Client: The target is a bacterial C2H2-type domain-containing protein: MYKCPVCGYKGLEAPPYESGSPSFEICPSCGTEFGYDDAETDHATLRHVWIEAGAKWWSSSTCPPPGWNPYEQLREAKLPSN

The starting antibody Fv, numbered sequentially along each chain, is: VH: EVQLQQSGPELVKPGASVKMSCKASGYTVTKSIMHWVKQKPGQGLEWIGYINIKDGDTKYNEKFKGKATLTSDKSSSTAYMELSSLTSEDSAVYYCARGKTLKYWGQGTLVTVSA VL: DIVMTQSPATLSVTPGDRVSLSCRASQSVGLLLHWYRQKSHESPRLLIKYASLLSSGIPSRFSGSGSGSDFTLSINSVEPEDVGVYYCQNYLDYRVTFGSGTKLEIK

Here is the predicted structure of the unmutated complex.
Amino acid sequence: MYKCPVCGYKGLEAPPYESGSPSFEICPSCGTEFGYDDAETDHATLRHVWIEAGAKWWSSSTCPPPGWNPYEQLREAKLPSN
Amino acid sequence: EVQLQQSGPELVKPGASVKMSCKASGYTVTKSIMHWVKQKPGQGLEWIGYINIKDGDTKYNEKFKGKATLTSDKSSSTAYMELSSLTSEDSAVYYCARGKTLKYWGQGTLVTVSA
Amino acid sequence: DIVMTQSPATLSVTPGDRVSLSCRASQSVGLLLHWYRQKSHESPRLLIKYASLLSSGIPSRFSGSGSGSDFTLSINSVEPEDVGVYYCQNYLDYRVTFGSGTKLEIK
Repeated sequence: MYKCPVCGYKGLEAPPYESGSPSFEICPSCGTEFGYDDAETDHATLRHVWIEAGAKWWSSSTCPPPGWNPYEQLREAKLPSN
Repeated sequence: EVQLQQSGPELVKPGASVKMSCKASGYTVTKSIMHWVKQKPGQGLEWIGYINIKDGDTKYNEKFKGKATLTSDKSSSTAYMELSSLTSEDSAVYYCARGKTLKYWGQGTLVTVSA
Repeated sequence: DIVMTQSPATLSVTPGDRVSLSCRASQSVGLLLHWYRQKSHESPRLLIKYASLLSSGIPSRFSGSGSGSDFTLSINSVEPEDVGVYYCQNYLDYRVTFGSGTKLEIK
């Protein structure tokens, strides 16, 4: 499993990038599509926007892990929460 | 280069149904979000809903529940919208648009409902 | 549902004018506010994403500002090609709402 560089979600099935090539996977937590959303907007900006909108779980087809807390996720990933 | 190609214009009678398509090219879009947007002549933009092409999951504007049905074919990177029980209020251009920022738009499909 | 109110409804200007278009949301949308221009007989074009970030290929005369519920699109020197309808759009809670639009005309 791989970590989302935007929100710190640890359950990605593929790395966001491999040898500079994007996966085009969508993170179920923050909804970032790697190679599309982050092509012109850096991960720190996407994180800030996600946090400012309430850091809500994106996917309607995948449930958050039990006890999911976006600020705990950020902290465990050593990413800023502000 | 990402492009969204929509099916051609439709002239249909009241009470009928119509199904239109939006095909993505330039990327593998097996996991993309595709939005659908209505625009009546001379009027603004109205969101219908989106579909996740990967798994067929949908979210609808409540106004369009029962009117619009969104489906997809992952293998061809194509999203579909079916409009049912057509009336003159459904005469509009219908756009597809990709992604969270709706950066890439199709050219629109004109639907004309005429007795 | 979030109501997006744009003002003015129509703006008639002379090329070279500086203009500002207002978009107000009925509740805070954070930075999830995008701006589009739609020219006659064309699809909408993304101008500004996340309130203030210029989309690629968009001239630098366009800028966006604001956060929360009050947003502004500015054009620092209007050109004839800027004629069209401008829409704001939010994406709060992964639902899309467009504003009513501002029509920009050249006198």

Consultant: All structures and binding effects discussed here are computed predictions, not measurements.

Client: What does LC L31Y do?

Consultant: LC L31, in CDR-L1, packs against V49 on a target helix. The calculation shows no real preference, so the template stays. Tyrosine lies against target H48 and E52 instead, apparently trading one patch for another.

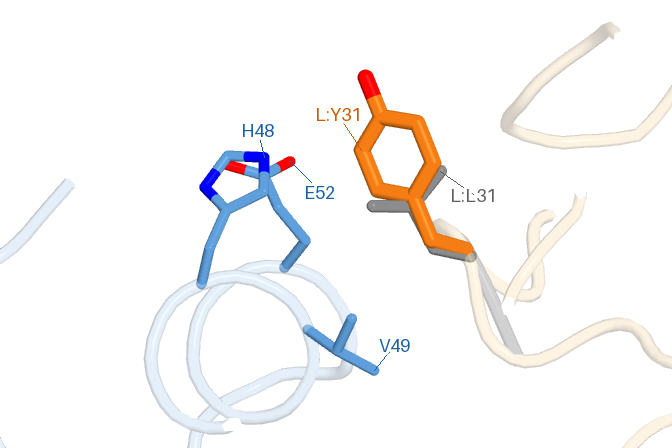
LC L31Y near target H48, V49 and E52, with the old side chain gray, the new one orange and the target's residues blue. These views use one predicted model apiece and draw its polar contacts as dashes; a bond that most other predictions lack is treated as absent in the text.

Client: And HC Y27A together with LC L32Y?

Consultant: HC Y27, in CDR-H1, rests on target F24, and LC L32 on target V49 and A53. The pair is computed to be neutral. Alanine loses F24, while tyrosine keeps both of leucine's partners.

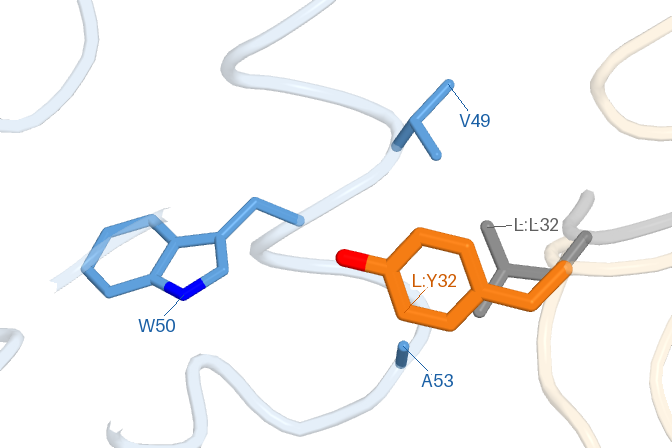
LC L32Y beside target V49, W50 and A53.

Client: What about HC G99L, in CDR-H3?

Consultant: The glycine only grazes target Y36. The mutant comes out level with the template. Leucine and HC V2 now pack on Y36, but HC R98 loses its backbone hydrogen bond there and CDR-L3 loses packing on target K56, so the changes may cancel.

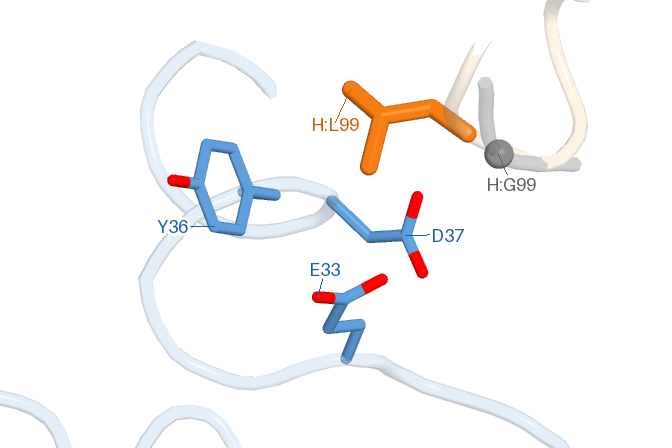
HC G99L with target E33, Y36 and D37.

Client: How does HC R98F fare?

Consultant: HC R98 forms a salt bridge with target E33, packs on target Y36 and hydrogen-bonds to it through its backbone. The mutation is disfavored by the calculation and is dropped. Phenylalanine keeps only the packing, and new hydrogen bonds from HC S32 and K100 seem not to compensate.

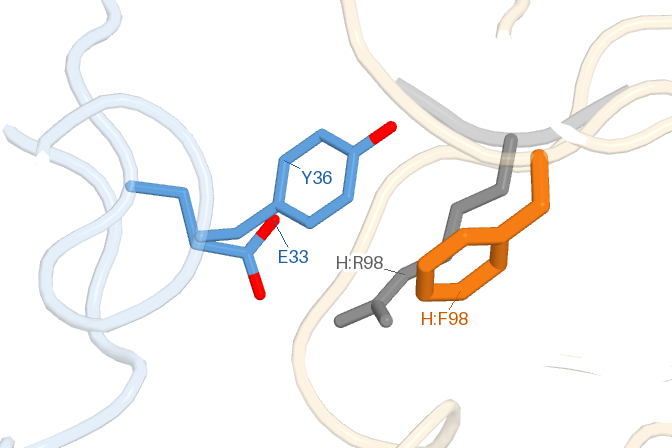
HC R98F near target E33 and Y36.

Client: Suppose HC Y27I replaces the ring that sits on target F24?

Consultant: The prediction hardly moves. Isoleucine finds no lasting contact, which suggests that this ring contributes little.

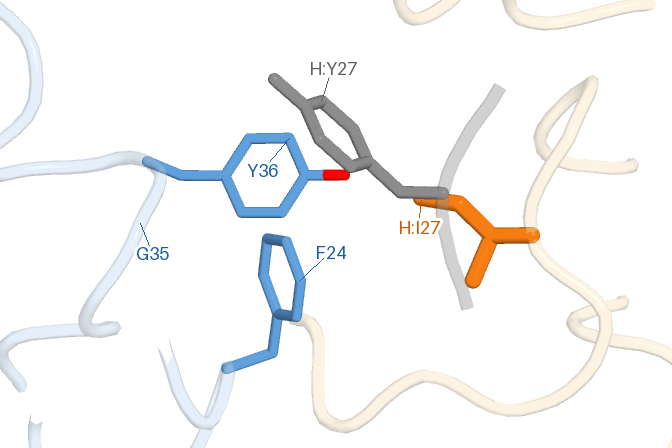
HC Y27I with target F24, G35 and Y36.

Client: What happens with HC D57Y plus HC K100R?

Consultant: HC D57, in CDR-H2, packs on target S60 and S61 and hydrogen-bonds to the S61 backbone. HC K100, in CDR-H3, bonds to the backbone of target C30 and touches G31.

The pair is computed to be favorable and becomes the template. Tyrosine keeps the packing without the hydrogen bond. Arginine bonds to the backbones of both C30 and G31 and adds a salt bridge with target D37. Its branched, charged tip plausibly suits these clustered oxygens, but neither mutation can take the credit alone.

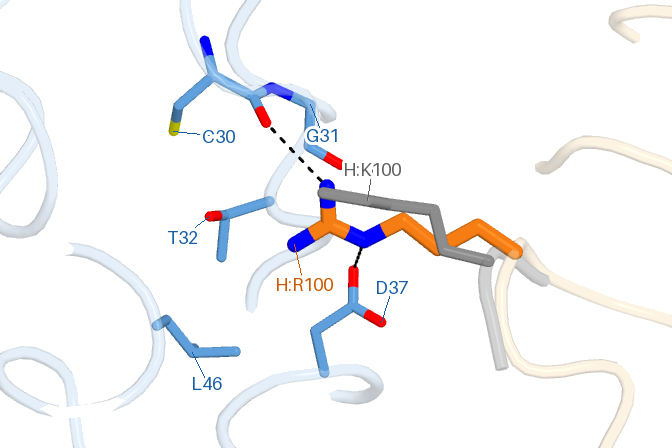
HC K100R among target C30, G31, T32, D37 and L46.

Client: Does LC S55N matter?

Consultant: This CDR-L2 serine just brushes target E40. The calculation is indifferent, and asparagine stays equally peripheral.

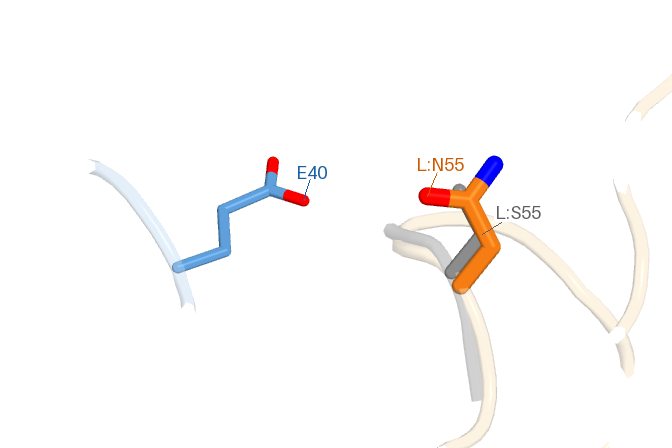
LC S55N beside target E40.

Client: And HC R100Y?

Consultant: That replaces the arginine engaging target C30, G31 and D37. It is strongly disfavored by the calculation, so arginine stays. Tyrosine packs on target W58 but makes none of those polar contacts, and hydrogen bonds from HC D55 and LC S56 also disappear. A neutral ring seems a poor partner for this oxygen-rich site.

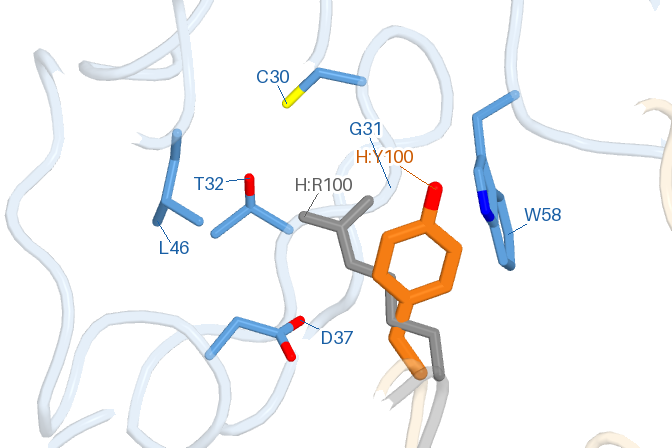
HC R100Y with target C30, G31, D37 and W58.

Client: What of HC K54R combined with LC Y94D?

Consultant: HC K54, in CDR-H2, forms salt bridges with target E13 and E25. LC Y94, in CDR-L3, bonds to the backbone of target K56 and packs on W58. Together the mutations are computed to make little difference, and neither is kept. Arginine barely reaches E13, and aspartate makes just a hydrogen bond to target S60. The contacts don't explain why these losses are tolerated.

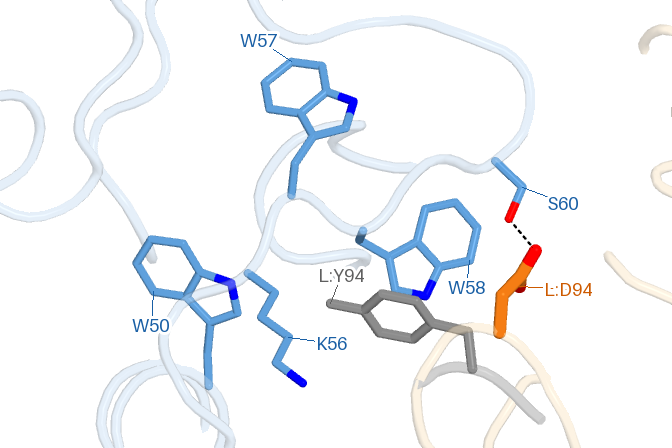
LC Y94D near target K56, W58 and S60.

Client: How about LC Y94H alone?

Consultant: It replaces the same tyrosine on target K56 and W58. This mutant is favored by the calculation and is carried forward. Histidine packs on W58 and hydrogen-bonds to both its backbone and target S60. HC R100 and LC Y91 also settle against W58, though HC I33 leaves it and LC L32 leaves target V49. A smaller polar side chain probably fits this loop better, combining packing with hydrogen bonds.

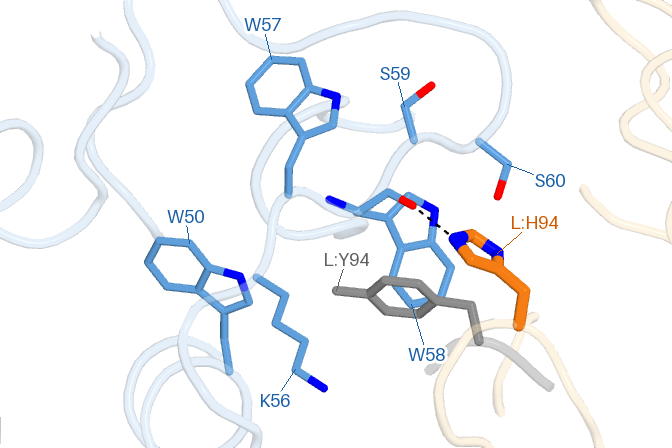
LC Y94H near target K56, W58 and S60.

Client: What does histidine do in HC R100H?

Consultant: The arginine currently touches target C30, G31, D37 and W58. The mutation is computed to be highly unfavorable and is discarded. Histidine retains W58 and bonds to the G31 backbone, but loses C30 and the D37 salt bridge. Shorter and mostly uncharged, it likely lacks the same features as tyrosine: reach and a positive tip.

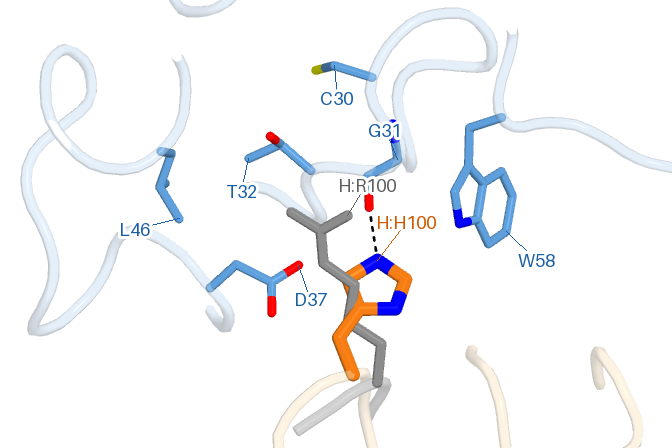
HC R100H with target C30, G31, D37 and W58.

Client: And LC G30A, in CDR-L1?

Consultant: The glycine scarcely touches target E52. Alanine is favored by the calculation and joins the template. Its methyl group packs on target A53, probably filling a small gap against the helix, and it may also stiffen the loop. HC K31 loses its packing on target E25.

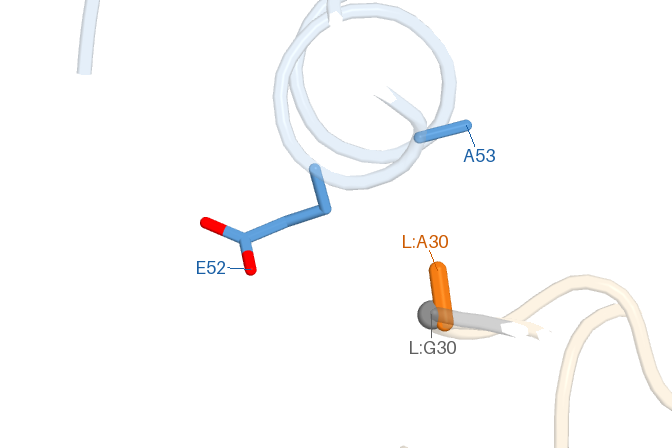
LC G30A beside target E52 and A53.

Client: What about HC T28S?

Consultant: This CDR-H1 threonine packs on target F24. The result is computed to be about even. Serine loses that contact, and HC R100 and LC Y91 slip off target W58, so none of these contacts looks decisive.

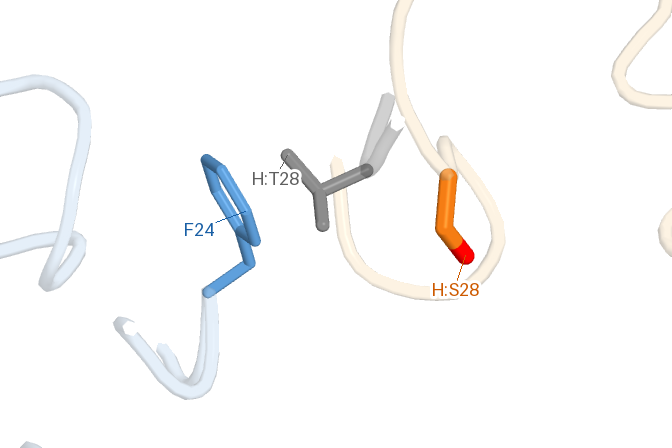
HC T28S near target F24.

Client: How does LC H94Q compare?

Consultant: The histidine packs on target W58 and bonds to its backbone and to S60. The calculation treats the two alike, so histidine remains. Glutamine reproduces all three contacts, suggesting that they matter more than having a ring.

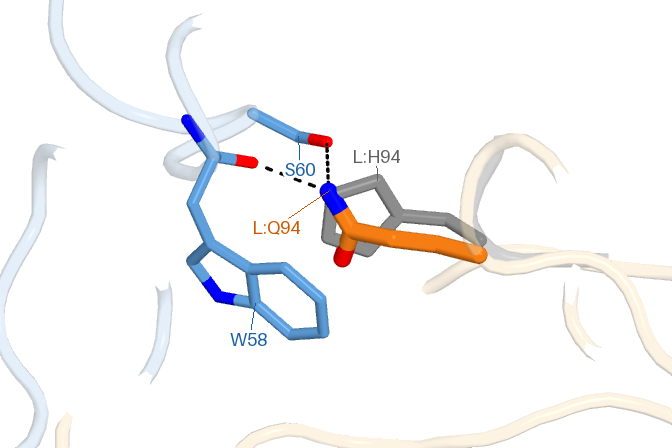
LC H94Q with target W58 and S60.

Client: And HC G56D with HC K103G?

Consultant: HC G56, in CDR-H2, has no stable contact. HC K103, in CDR-H3, forms a salt bridge with target E40, packs on target Y36 and bonds to it through its backbone. The combination is computed to be neutral. Aspartate stays clear of the target, and glycine keeps only the backbone bond. The lysine side chain appears dispensable, though new packing by HC K31 and LC H94 may mask a cost.

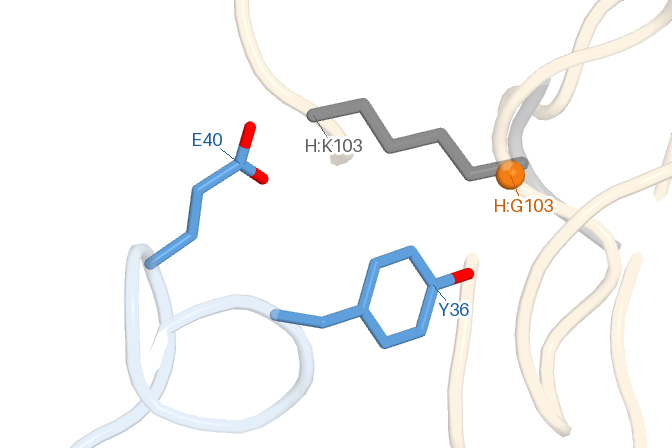
HC K103G near target Y36 and E40.

Client: What does removing a hydroxyl with LC Y50F do?

Consultant: This CDR-L2 tyrosine packs on target V49. The mutation is neither favored nor disfavored. Phenylalanine touches both V49 and target L46, so the ring seems sufficient on this hydrophobic patch.

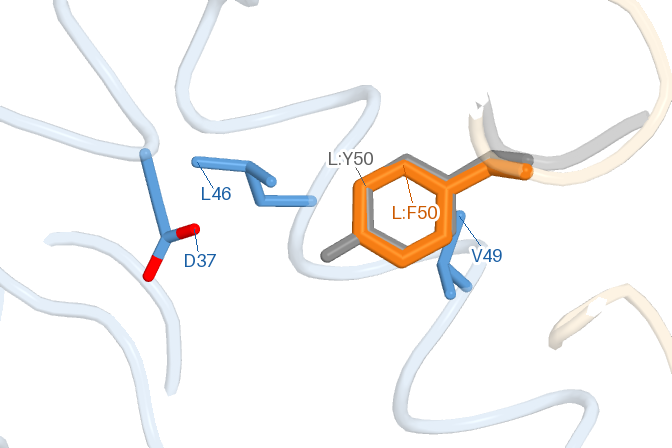
LC Y50F with target D37, L46 and V49.

Client: What about reversing a charge with HC R98D?

Consultant: The arginine still pairs with target E33 and holds Y36 by packing and a backbone hydrogen bond. No clear change is computed, and the template stays. Aspartate keeps only the backbone bond, so the salt bridge seems unnecessary. Phenylalanine's penalty on the earlier template may instead reflect bulk or loss of that bond, although HC G99L lost the bond with no net cost.

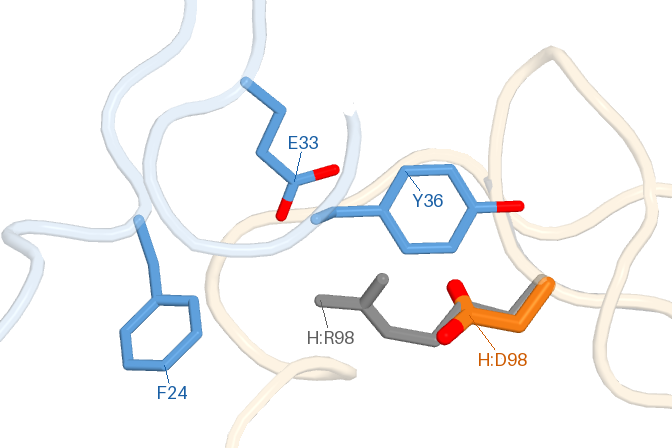
HC R98D near target F24, E33 and Y36.

Client: Which design is best overall?

Consultant: The one carrying HC D57Y, HC K100R, LC G30A and LC Y94H. It is strongly favored over the start by the calculation, and its interface is predicted with confidence.

Its sequence is: VH: EVQLQQSGPELVKPGASVKMSCKASGYTVTKSIMHWVKQKPGQGLEWIGYINIKDGYTKYNEKFKGKATLTSDKSSSTAYMELSSLTSEDSAVYYCARGRTLKYWGQGTLVTVSA VL: DIVMTQSPATLSVTPGDRVSLSCRASQSVALLLHWYRQKSHESPRLLIKYASLLSSGIPSRFSGSGSGSDFTLSINSVEPEDVGVYYCQNYLDHRVTFGSGTKLEIK

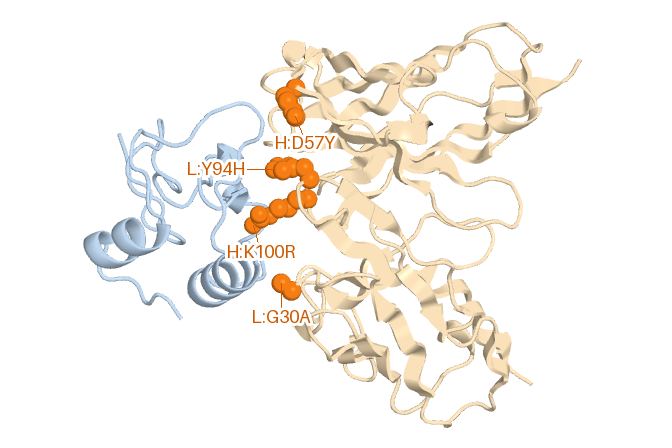
The final complex, with the target pale blue, the binder pale orange and the side chains that differ from the start as orange spheres.

Client: So what does this target want from a binder?

Consultant: Above all, the predictions favor arginine at HC 100, long and positive enough to engage target D37 and the C30 and G31 backbone. At LC 94 they favor histidine or glutamine, which pack on target W58 while hydrogen-bonding to its backbone and S60. Alanine at LC 30 suits target A53, beside hydrophobic LC 31, 32 and 50 on the same helix. Tyrosine at HC 57 covers target S60 and S61, though its own contribution is unresolved.

CDR-H3 also holds target Y36, partly through its backbone, while the contacts with target F24 and the salt bridges from HC 98 and 103 appear optional. The predictions argue against tyrosine or histidine at HC 100 and phenylalanine at HC 98.